# Substitutions in an antibody Fv against an ankyrin repeat protein

The target was an ankyrin repeat domain-containing protein: MTDSDLTGLRERAANGDSDAIDELVELAGERGDLAELRRLSDGGSATATDQLIELAGELGDMAELRRLSDDGNATATDQLIELATEKGDLGELRRLADGGNVTAAEQLAELAE

The starting Fv, numbered sequentially along each chain, was: VH: QVQLQESGPGLVKPSETLSLTCTVSGFSVSKNTLHWVRQAPGKGLEWLGVIGNAGKTFYNTPFTSRLTISVDTSKNQFSLKLSSVTAADTAVYYCARADGVALDHWGQGTLVTVSS VL: EIVLTQSPDFQSVTPKEKVTITCRASQSVESYLHWYQQKPDQSPKLLIKHATELESGIPSRFSGSGSGTDFTLTINSLEAEDAATYYCQQTVLFAFTFGQGTKLEIK

Predicted complex (target, then binder):
Amino acid sequence: MTDSDLTGLRERAANGDSDAIDELVELAGERGDLAELRRLSDGGSATATDQLIELAGELGDMAELRRLSDDGNATATDQLIELATEKGDLGELRRLADGGNVTAAEQLAELAE
Amino acid sequence: QVQLQESGPGLVKPSETLSLTCTVSGFSVSKNTLHWVRQAPGKGLEWLGVIGNAGKTFYNTPFTSRLTISVDTSKNQFSLKLSSVTAADTAVYYCARADGVALDHWGQGTLVTVSS
Amino acid sequence: EIVLTQSPDFQSVTPKEKVTITCRASQSVESYLHWYQQKPDQSPKLLIKHATELESGIPSRFSGSGSGTDFTLTINSLEAEDAATYYCQQTVLFAFTFGQGTKLEIK
């Protein structure tokens, strides 16, 4: 894909072309481009949000998952709990439990024993 | 204690496959993010690729056709295979564990020389 | 590909002095910039993650600053054991890349 092709794709996406948006999401996922996925996710692309969560989870990017969890994304919250549990991150689990998350509270109690 | 150790042949012939194993202790290869990095003699660090928490792999672009990173959960190991090697692949190879996206624990490195 | 350019390539330094090493990215890496130390015949060792976060067990004379494209590693009151090569690394997008390295030697 040439620079001219990418520029054209971004112009179409900025004008709301859903096919162009989906192409940008696919490219960003292949490149591991967290910033581009975040931009497309913030612009309303559910596909970008799904790809961002998957990539952040694979790479262990807790900060990105936390941002999405704070915005109310249930899938990101589940991933965040799983990673925090695996790493023994009691601070993250406590934060989620204090916010009312039952799964985080259960995991916190088990790790603290 | 978290530890990683690379192993494999130190000498590989051109056009053959370089195969390395990273044996880990203090954590499980499943549900951890694991990287390979190399360093040619006297040169800087070059990222090769990563295998993610759920087993998905991502490779540095020049290596996508030659590189395979895999895990063996039963042996608590992960591995690198690099096919069709040339002298340009002579390097010290490191395995490393990520904390988030930063590499907080590294193996000792193993020199692989590609020579006839 | 994001190119990281470190300055200087080499510096001969006196113990107890303040040393700064810079890393400039060809495009924004946000705070996804990490610093490593590599002593002769050793593997790299993480010093600073996410531009400013000191790794556990690293002496407090090390610090990092910056965001976006311009980053600095600072060693306050250099010690002889700090003679090493220092690398920055970006992890904002693939391929993850390292700077070319900065070698510090003791006078």
């Amino acid at each position: 894909m040439t620079d001219s092709d990418l520029t054209g794709l971004r112009e179409r996406a900025a004008n709301g072309d859903s096919d162009a948006i989906d192409e940008l999401v696919e490219l960003a996922g292949e490149r591991g481009d967290l910033a581009e996925l975040r931009r497309l996710s913030d612009g309303g692309s559910a596909t970008a949000t799904d790809q961002l969560i998957e990539l952040a989870g694979e790479l262990g990017d807790m900060a990105e998952l936390r941002r999405l969890s704070d915005d109310g994304n249930a899938t990101a919250t589940d991933q965040l709990i799983e990673l925090a549990t695996e790493k023994g991150d009691l601070g993250e689990l406590r934060r989620l439990a204090d916010g009312g998350n039952v799964t985080a509270a259960e995991q916190l109690a088990e790790l603290a024993e | 204690q978290v530890q990683l150790q690379e192993s494999g042949p130190g000498l590989v012939k051109p056009s053959e496959t370089l195969s390395l194993t990273c044996t880990v202790s203090g954590f499980s290869v499943s549900k951890n993010t694991l990287h390979w990095v190399r360093q040619a003699p006297g040169k800087g660090l070059e990222w090769l690729g990563v295998i993610g928490n759920a087993g998905k792999t991502f490779y540095n672009t020049p290596f996508t056709s030659r590189l395979t990173i895999s895990v063996d959960t039963s042996k608590n190991q992960f591995s690198l295979k690099l096919s069709s090697v040339t002298a340009a692949d002579t390097a010290v190879y490191y395995c490393a564990r990520a904390d988030g996206v930063a590499l907080d624990h590294w193996g000792q490195g193993t020199l692989v020389t590609v020579s006839s | 590909e994001i190119v990281l350019t470190q300055s200087p390539d080499f510096q001969s330094v006196t113990p107890k002095e303040k040393v700064t090493i810079t890393c400039r990215a060809s495009q924004s890496v946000e705070s996804y910039l990490h610093w490593y130390q590599q002593k002769p015949d050793q593997s790299p060792k993480l010093l600073i993650k996410h531009a400013t976060e000191l790794e556990s067990g690293i002496p407090s004379r090390f610090s990092g600053s910056g965001s976006g494209t311009d980053f600095t590693l600072t060693i306050n009151s250099l010690e002889a054991e700090d003679a090493a090569t220092y690398y920055c690394q970006q992890t904002v997008l693939f391929a993850f890349t390292f700077g070319q390295g900065t070698k510090l030697e003791i006078k």

All structures and binding effects below came from a model's predictions, and none was measured.

## Heavy Thr33Val and light Glu53Thr

Heavy Thr33Val with light Glu53Thr was favored by the calculation, and this mutant became the parent. Valine gave up threonine's hydrogen bond to the target Glu58 backbone but stayed against target Leu59, a suitably nonpolar neighbor. Heavy Val101 gained contact with target Asp61, while heavy Lys56 lost its salt bridge to target Glu54. Light residue 53 made no lasting contact in either form, but neither substitution was tested alone.

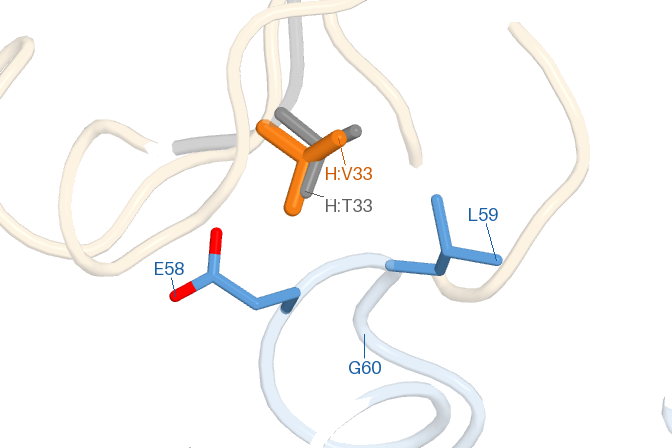
Heavy Thr33Val beside target Glu58 and Leu59, with the old side chain gray, the new one orange and target residues blue. The close-ups each come from a single predicted structure, whose polar contacts are dashed; the text goes by what most predictions agree on, which may be fewer bonds.

## Heavy Phe58Ala

Heavy Phe58Ala lowered predicted affinity, so the parent was kept. The ring had rested on target Leu55, whereas alanine had no consistent partner. Losing hydrophobic surface probably outweighed the restored salt bridge from heavy Lys56 to target Glu54.

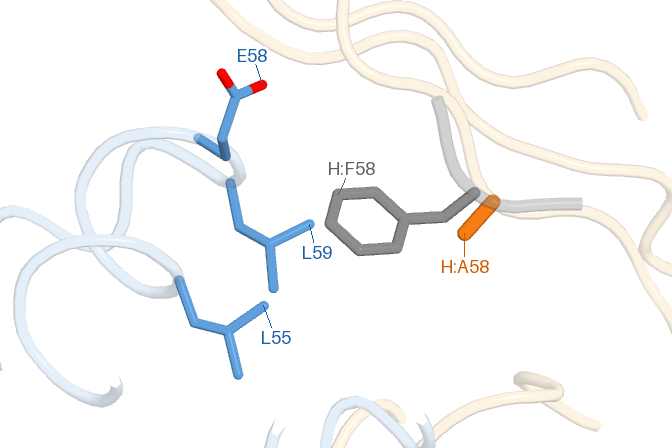
Heavy Phe58Ala with target Leu55, Glu58 and Leu59.

## Heavy Asn32Tyr and light Phe94Asp

Combining heavy Asn32Tyr with light Phe94Asp gave a poorer predicted binder, which was set aside. Heavy residue 32 only grazed target Lys87 in either form. Light Phe94 had lain against target Arg31, Gly32 and Leu59, with a main-chain hydrogen bond to Arg31. Aspartate kept only the packing on that arginine, suggesting that a complementary charge could not replace the ring.

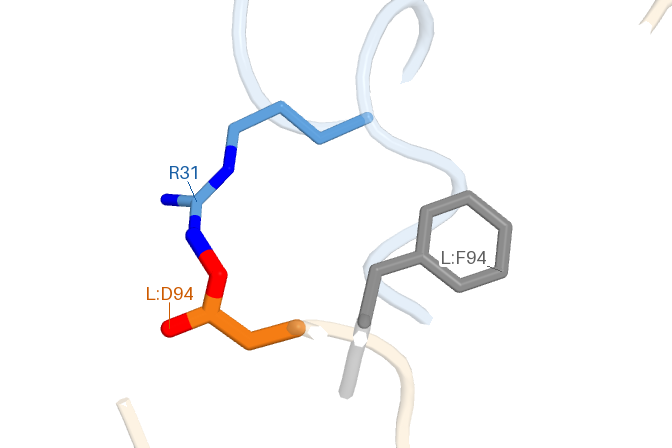
Light Phe94Asp near target Arg31, with the parent superimposed on the mutant's pose.

## Light Thr91Val and Phe94His

Computed binding went down with light Thr91Val and Phe94His, and neither was retained. Valine lost threonine's marginal contact with target Leu34. Histidine, like aspartate, held on to target Arg31 alone, and light Tyr32 disengaged from target Leu34 and Asp61. A smaller, more polar ring may have fitted poorly, although its effect was not isolated.

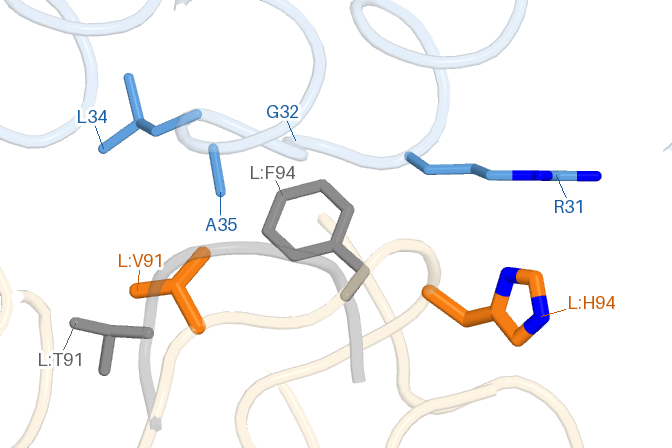
Light Phe94His and Thr91Val near target Arg31, Gly32 and Leu34, with the parent superimposed on the mutant's pose.

## Light Tyr32Met

Light Tyr32Met was strongly disfavored by the calculation, and tyrosine stayed. It had packed against target Leu34 and Asp61 and hydrogen-bonded to the latter, while methionine merely brushed both. A flexible thioether apparently could not stand in for a flat ring bearing a hydrogen-bond donor.

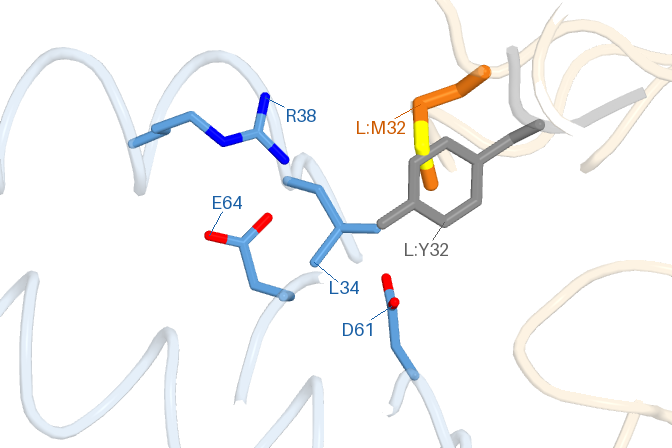
Light Tyr32Met among target Leu34, Arg38, Asp61 and Glu64.

## Light Tyr32Phe and Leu93Ala

With light Tyr32Phe and Leu93Ala, predicted affinity was lower and the parent stood. Phenylalanine, lacking the hydroxyl, left target Leu34 and Asp61 for Arg38. Alanine exchanged leucine's packing on target Arg31 and Asp33 for glancing contacts. Either loss could have accounted for the decline.

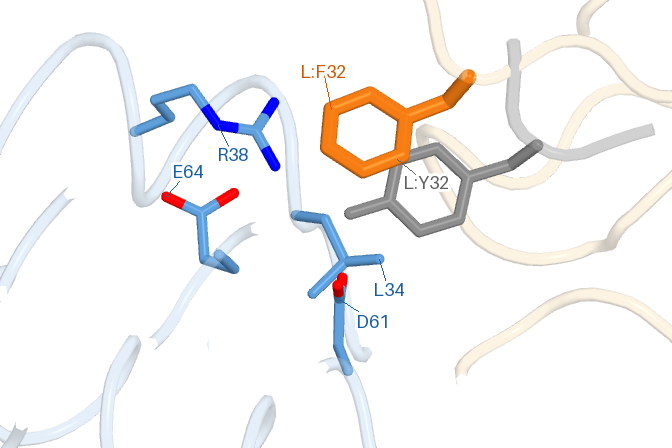
Light Tyr32Phe with target Leu34, Arg38 and Asp61.

## Heavy Val33Arg and Gly52Lys

Heavy Val33Arg with Gly52Lys made a far poorer predicted binder and was discarded. In the parent, the valine met target Leu59 and the glycine lay just within reach of target Glu58. The mutant could not be placed reliably, so its contacts offered no explanation. Long, charged side chains may have crowded the site despite the nearby acid.

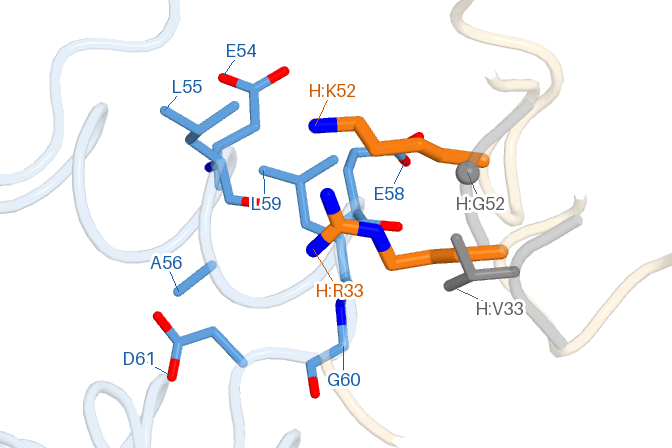
Heavy Val33Arg and Gly52Lys, superimposed on the parent's pose, near target Glu58 and Leu59.

## Heavy Gly52Asn

Heavy Gly52Asn alone sent computed binding sharply down, and glycine was kept. Again no dependable binding mode emerged. Since even a modest, neutral side chain was costly, the glycine probably provided clearance beside target Glu58 or allowed a backbone conformation that other residues adopt poorly.

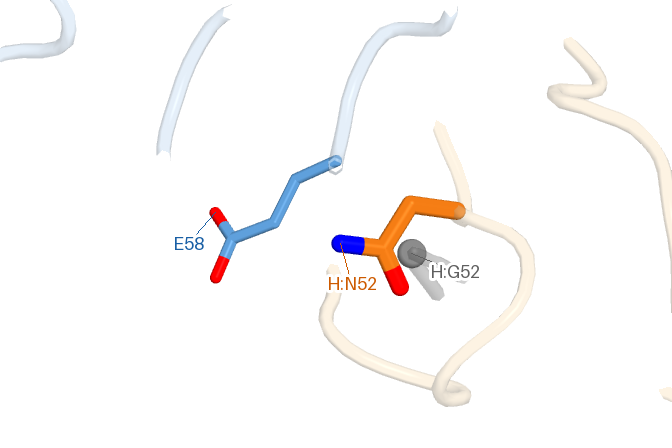
Heavy Gly52Asn beside target Glu58.

## Heavy Ala54Phe

Heavy Ala54Phe raised predicted affinity and was carried forward. Alanine had offered only a backbone hydrogen bond to target Glu58. Phenylalanine preserved it and spread across target Gly57, Glu58, Gln79 and Leu83, while heavy Asn53 also reached that leucine. The ring probably helped by covering surface that a methyl group had left exposed.

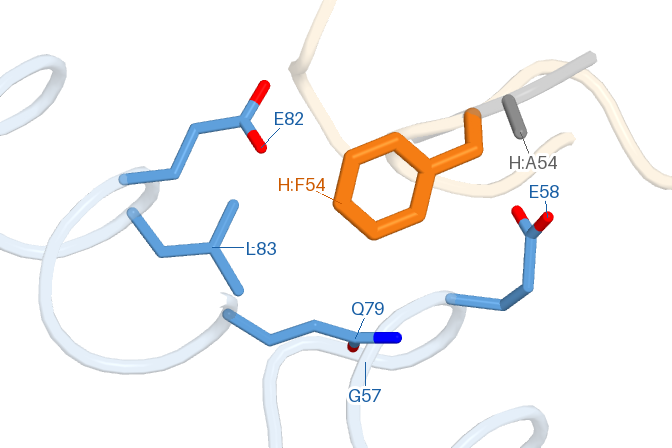
Heavy Ala54Phe with target Gly57, Glu58, Gln79 and Leu83.

## Light Tyr32Asn and Phe94Tyr

Light Tyr32Asn with Phe94Tyr gave much lower predicted affinity than the new parent and was dropped. Asparagine, shorter and nonaromatic, kept none of tyrosine's interactions with target Leu34 and Asp61. Light Tyr94 retained the old ring's packing and added target Leu55, but lost the main-chain bond to target Arg31. The earlier methionine mutant pointed to light position 32 as a likely contributor.

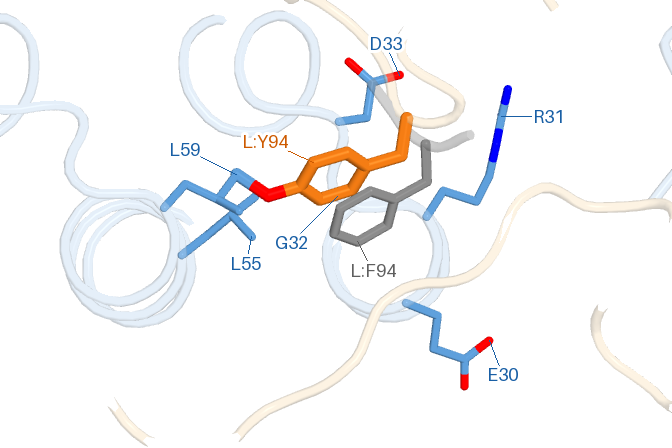
Light Phe94Tyr among target Arg31, Gly32, Leu55 and Leu59.

## Heavy Lys56Tyr and light Phe96Met

The calculation disfavored heavy Lys56Tyr with light Phe96Met, leaving the parent unchanged. Tyrosine still leaned on target Glu58 but lacked the backbone hydrogen bond to it and the salt bridge to target Glu54 that lysine made in this parent. Light residue 96 touched target Leu59 either way, so the lost polar interactions seemed the likelier cause.

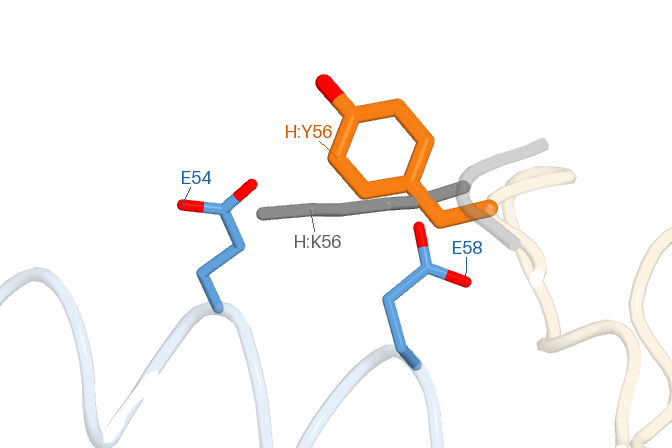
Heavy Lys56Tyr beside target Glu54 and Glu58.

## Heavy Gly52Ala and Phe58Glu

Computed binding fell steeply with heavy Gly52Ala and Phe58Glu, and neither was adopted. The parent's phenylalanine had covered target Leu55 and Leu59, but the mutant's position was too uncertain to assign contacts. A carboxylate would suit those leucines poorly, and replacing the glycine might itself have been enough.

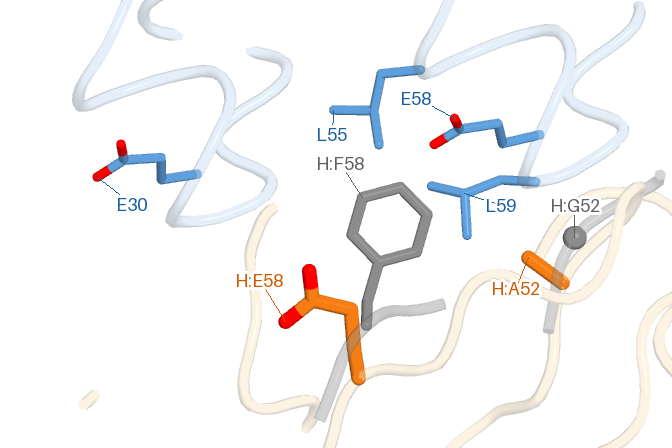
Heavy Phe58Glu and Gly52Ala with target Leu55, Glu58 and Leu59.

## Light Leu93Asp

The light Leu93Asp mutant was a poorer predicted binder and was not kept. Leucine had rested against target Asp33, whereas aspartate only skimmed it and Gly32, perhaps because the acids repelled. Nearby, light Phe94 lost its main-chain bond to target Arg31, and light Tyr32 lost contact with target Leu34.

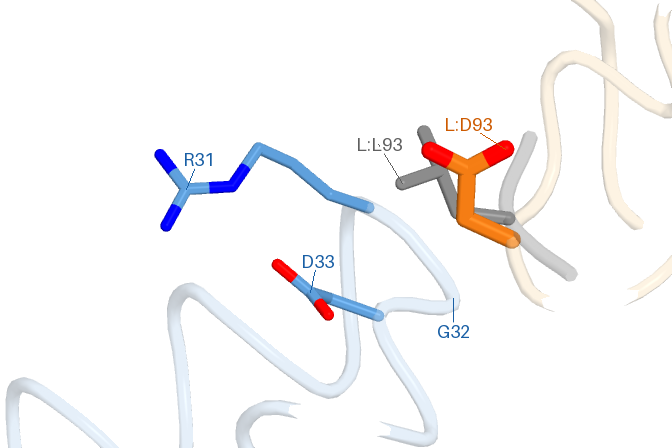
Light Leu93Asp near target Arg31, Gly32 and Asp33.

## Heavy Gly52Ser and Gly100Lys

Heavy Gly52Ser with Gly100Lys was heavily disfavored by the calculation, and both glycines remained. The first had lightly touched target Glu58, the second target Leu59 and Gly60. No trustworthy complex was obtained for the mutant. The result matched the other replacements of heavy Gly52, so it said little about position 100.

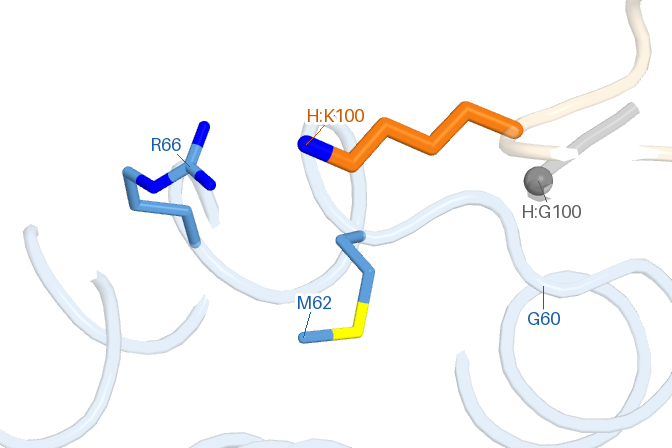
Heavy Gly100Lys with target Gly60, Met62 and Arg66.

## Heavy Val33Lys

Predicted affinity was far lower with heavy Val33Lys, so valine was retained. Lysine still met target Leu59 but brought its positive charge close to target Lys87. Heavy Phe58 and light Phe96 also lost their hold on that leucine. Repulsion and disturbed hydrophobic packing plausibly acted together.

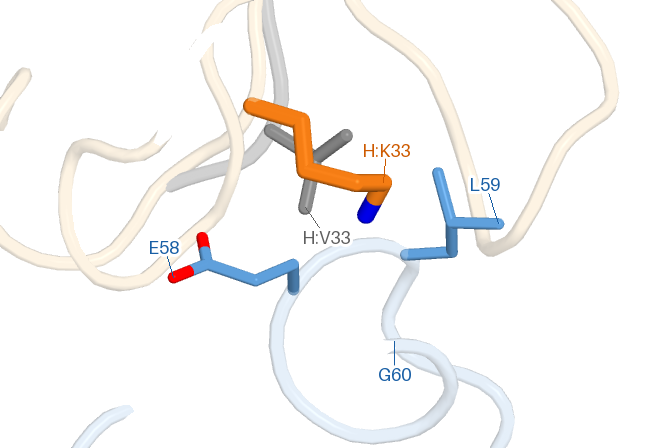
Heavy Val33Lys beside target Glu58, Leu59 and Gly60.

## Heavy Val33Asn and Phe54Val

Heavy Val33Asn with Phe54Val produced a much poorer predicted binder, and the parent was kept. With no reliable placement, the cause could only be guessed. Asparagine would put a polar amide against target Leu59, while valine would cover less of the surface around target Gly57 and Leu83.

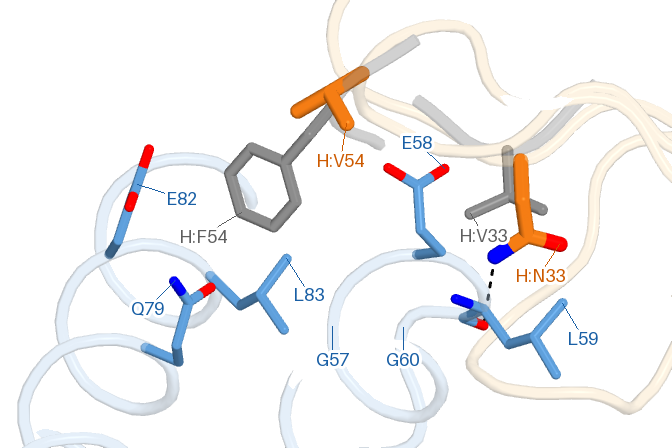
Heavy Phe54Val and Val33Asn with target Gly57, Glu58, Leu59 and Leu83.

## Heavy Asn53Arg and Gly100Asp

Computed binding went up with heavy Asn53Arg and Gly100Asp, and both entered the parent. Arginine preserved asparagine's hydrogen bonds to target Gly57 and Glu58, and its long, basic side chain added a salt bridge to target Glu86. Where glycine had made only faint contact, aspartate packed on target Met62 and hydrogen-bonded to its backbone, despite the like charge of nearby target Asp61. Heavy Asp99 also paired with target Lys87. These gains apparently outweighed some lost packing by heavy Phe54 and light Phe96, though neither substitution could be credited separately.

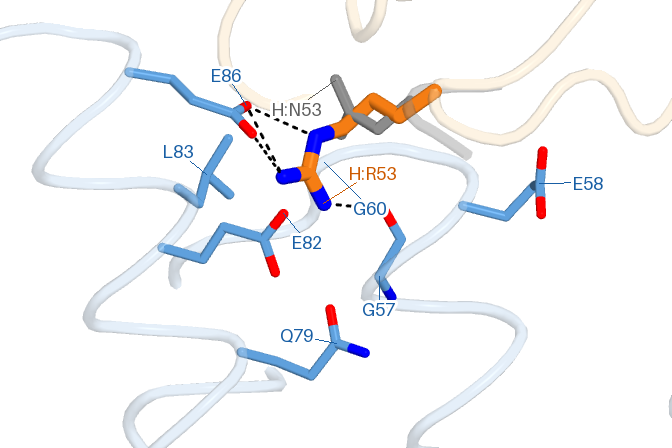
Heavy Asn53Arg among target Gly57, Glu58, Leu83 and Glu86.

## The combined substitutions

The best design carried heavy Thr33Val, Asn53Arg, Ala54Phe and Gly100Asp with light Glu53Thr, and was a far better predicted binder than the starting Fv.

Its sequence was: VH: QVQLQESGPGLVKPSETLSLTCTVSGFSVSKNVLHWVRQAPGKGLEWLGVIGRFGKTFYNTPFTSRLTISVDTSKNQFSLKLSSVTAADTAVYYCARADDVALDHWGQGTLVTVSS VL: EIVLTQSPDFQSVTPKEKVTITCRASQSVESYLHWYQQKPDQSPKLLIKHATTLESGIPSRFSGSGSGTDFTLTINSLEAEDAATYYCQQTVLFAFTFGQGTKLEIK

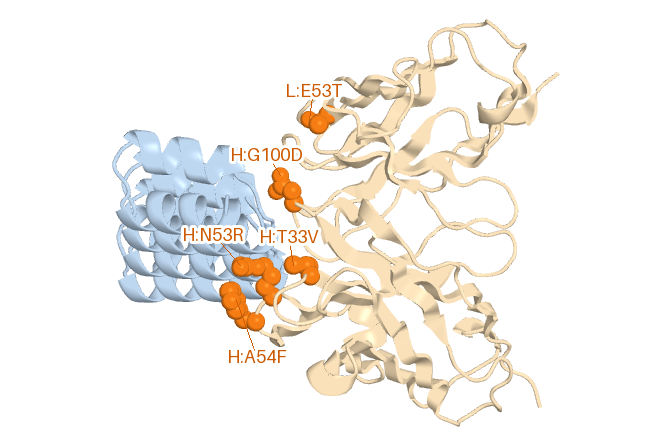
The whole complex, with the target pale blue, the binder pale orange and side chains differing from the start as orange spheres.

## What the predictions favored

Around target Glu58 and Leu59, the predictions favored a small nonpolar residue at heavy 33, glycine at heavy 52 and aromatic rings at heavy 54 and 58. The backbone of heavy 53 to 56 supplied hydrogen bonds to target Glu58. Complementary charges bordered this patch: heavy Lys31 and Arg53 met target Glu86, heavy Asp99 met target Lys87, and light Glu30 met target Arg38. Support for arginine at heavy 53, lysine at 56 and a hydrogen-bond acceptor at 100 came only from paired substitutions.

On the light chain, the calculation preferred tyrosine at 32 to span target Leu34 and Asp61, with leucine at 93 and phenylalanine at 94 along target Arg31 to Asp33.

The changes to avoid, by these predictions, were a side chain at heavy 52, positive charge at heavy 33, acids at light 93 or 94, and removal of the ring at heavy 58 or light 32.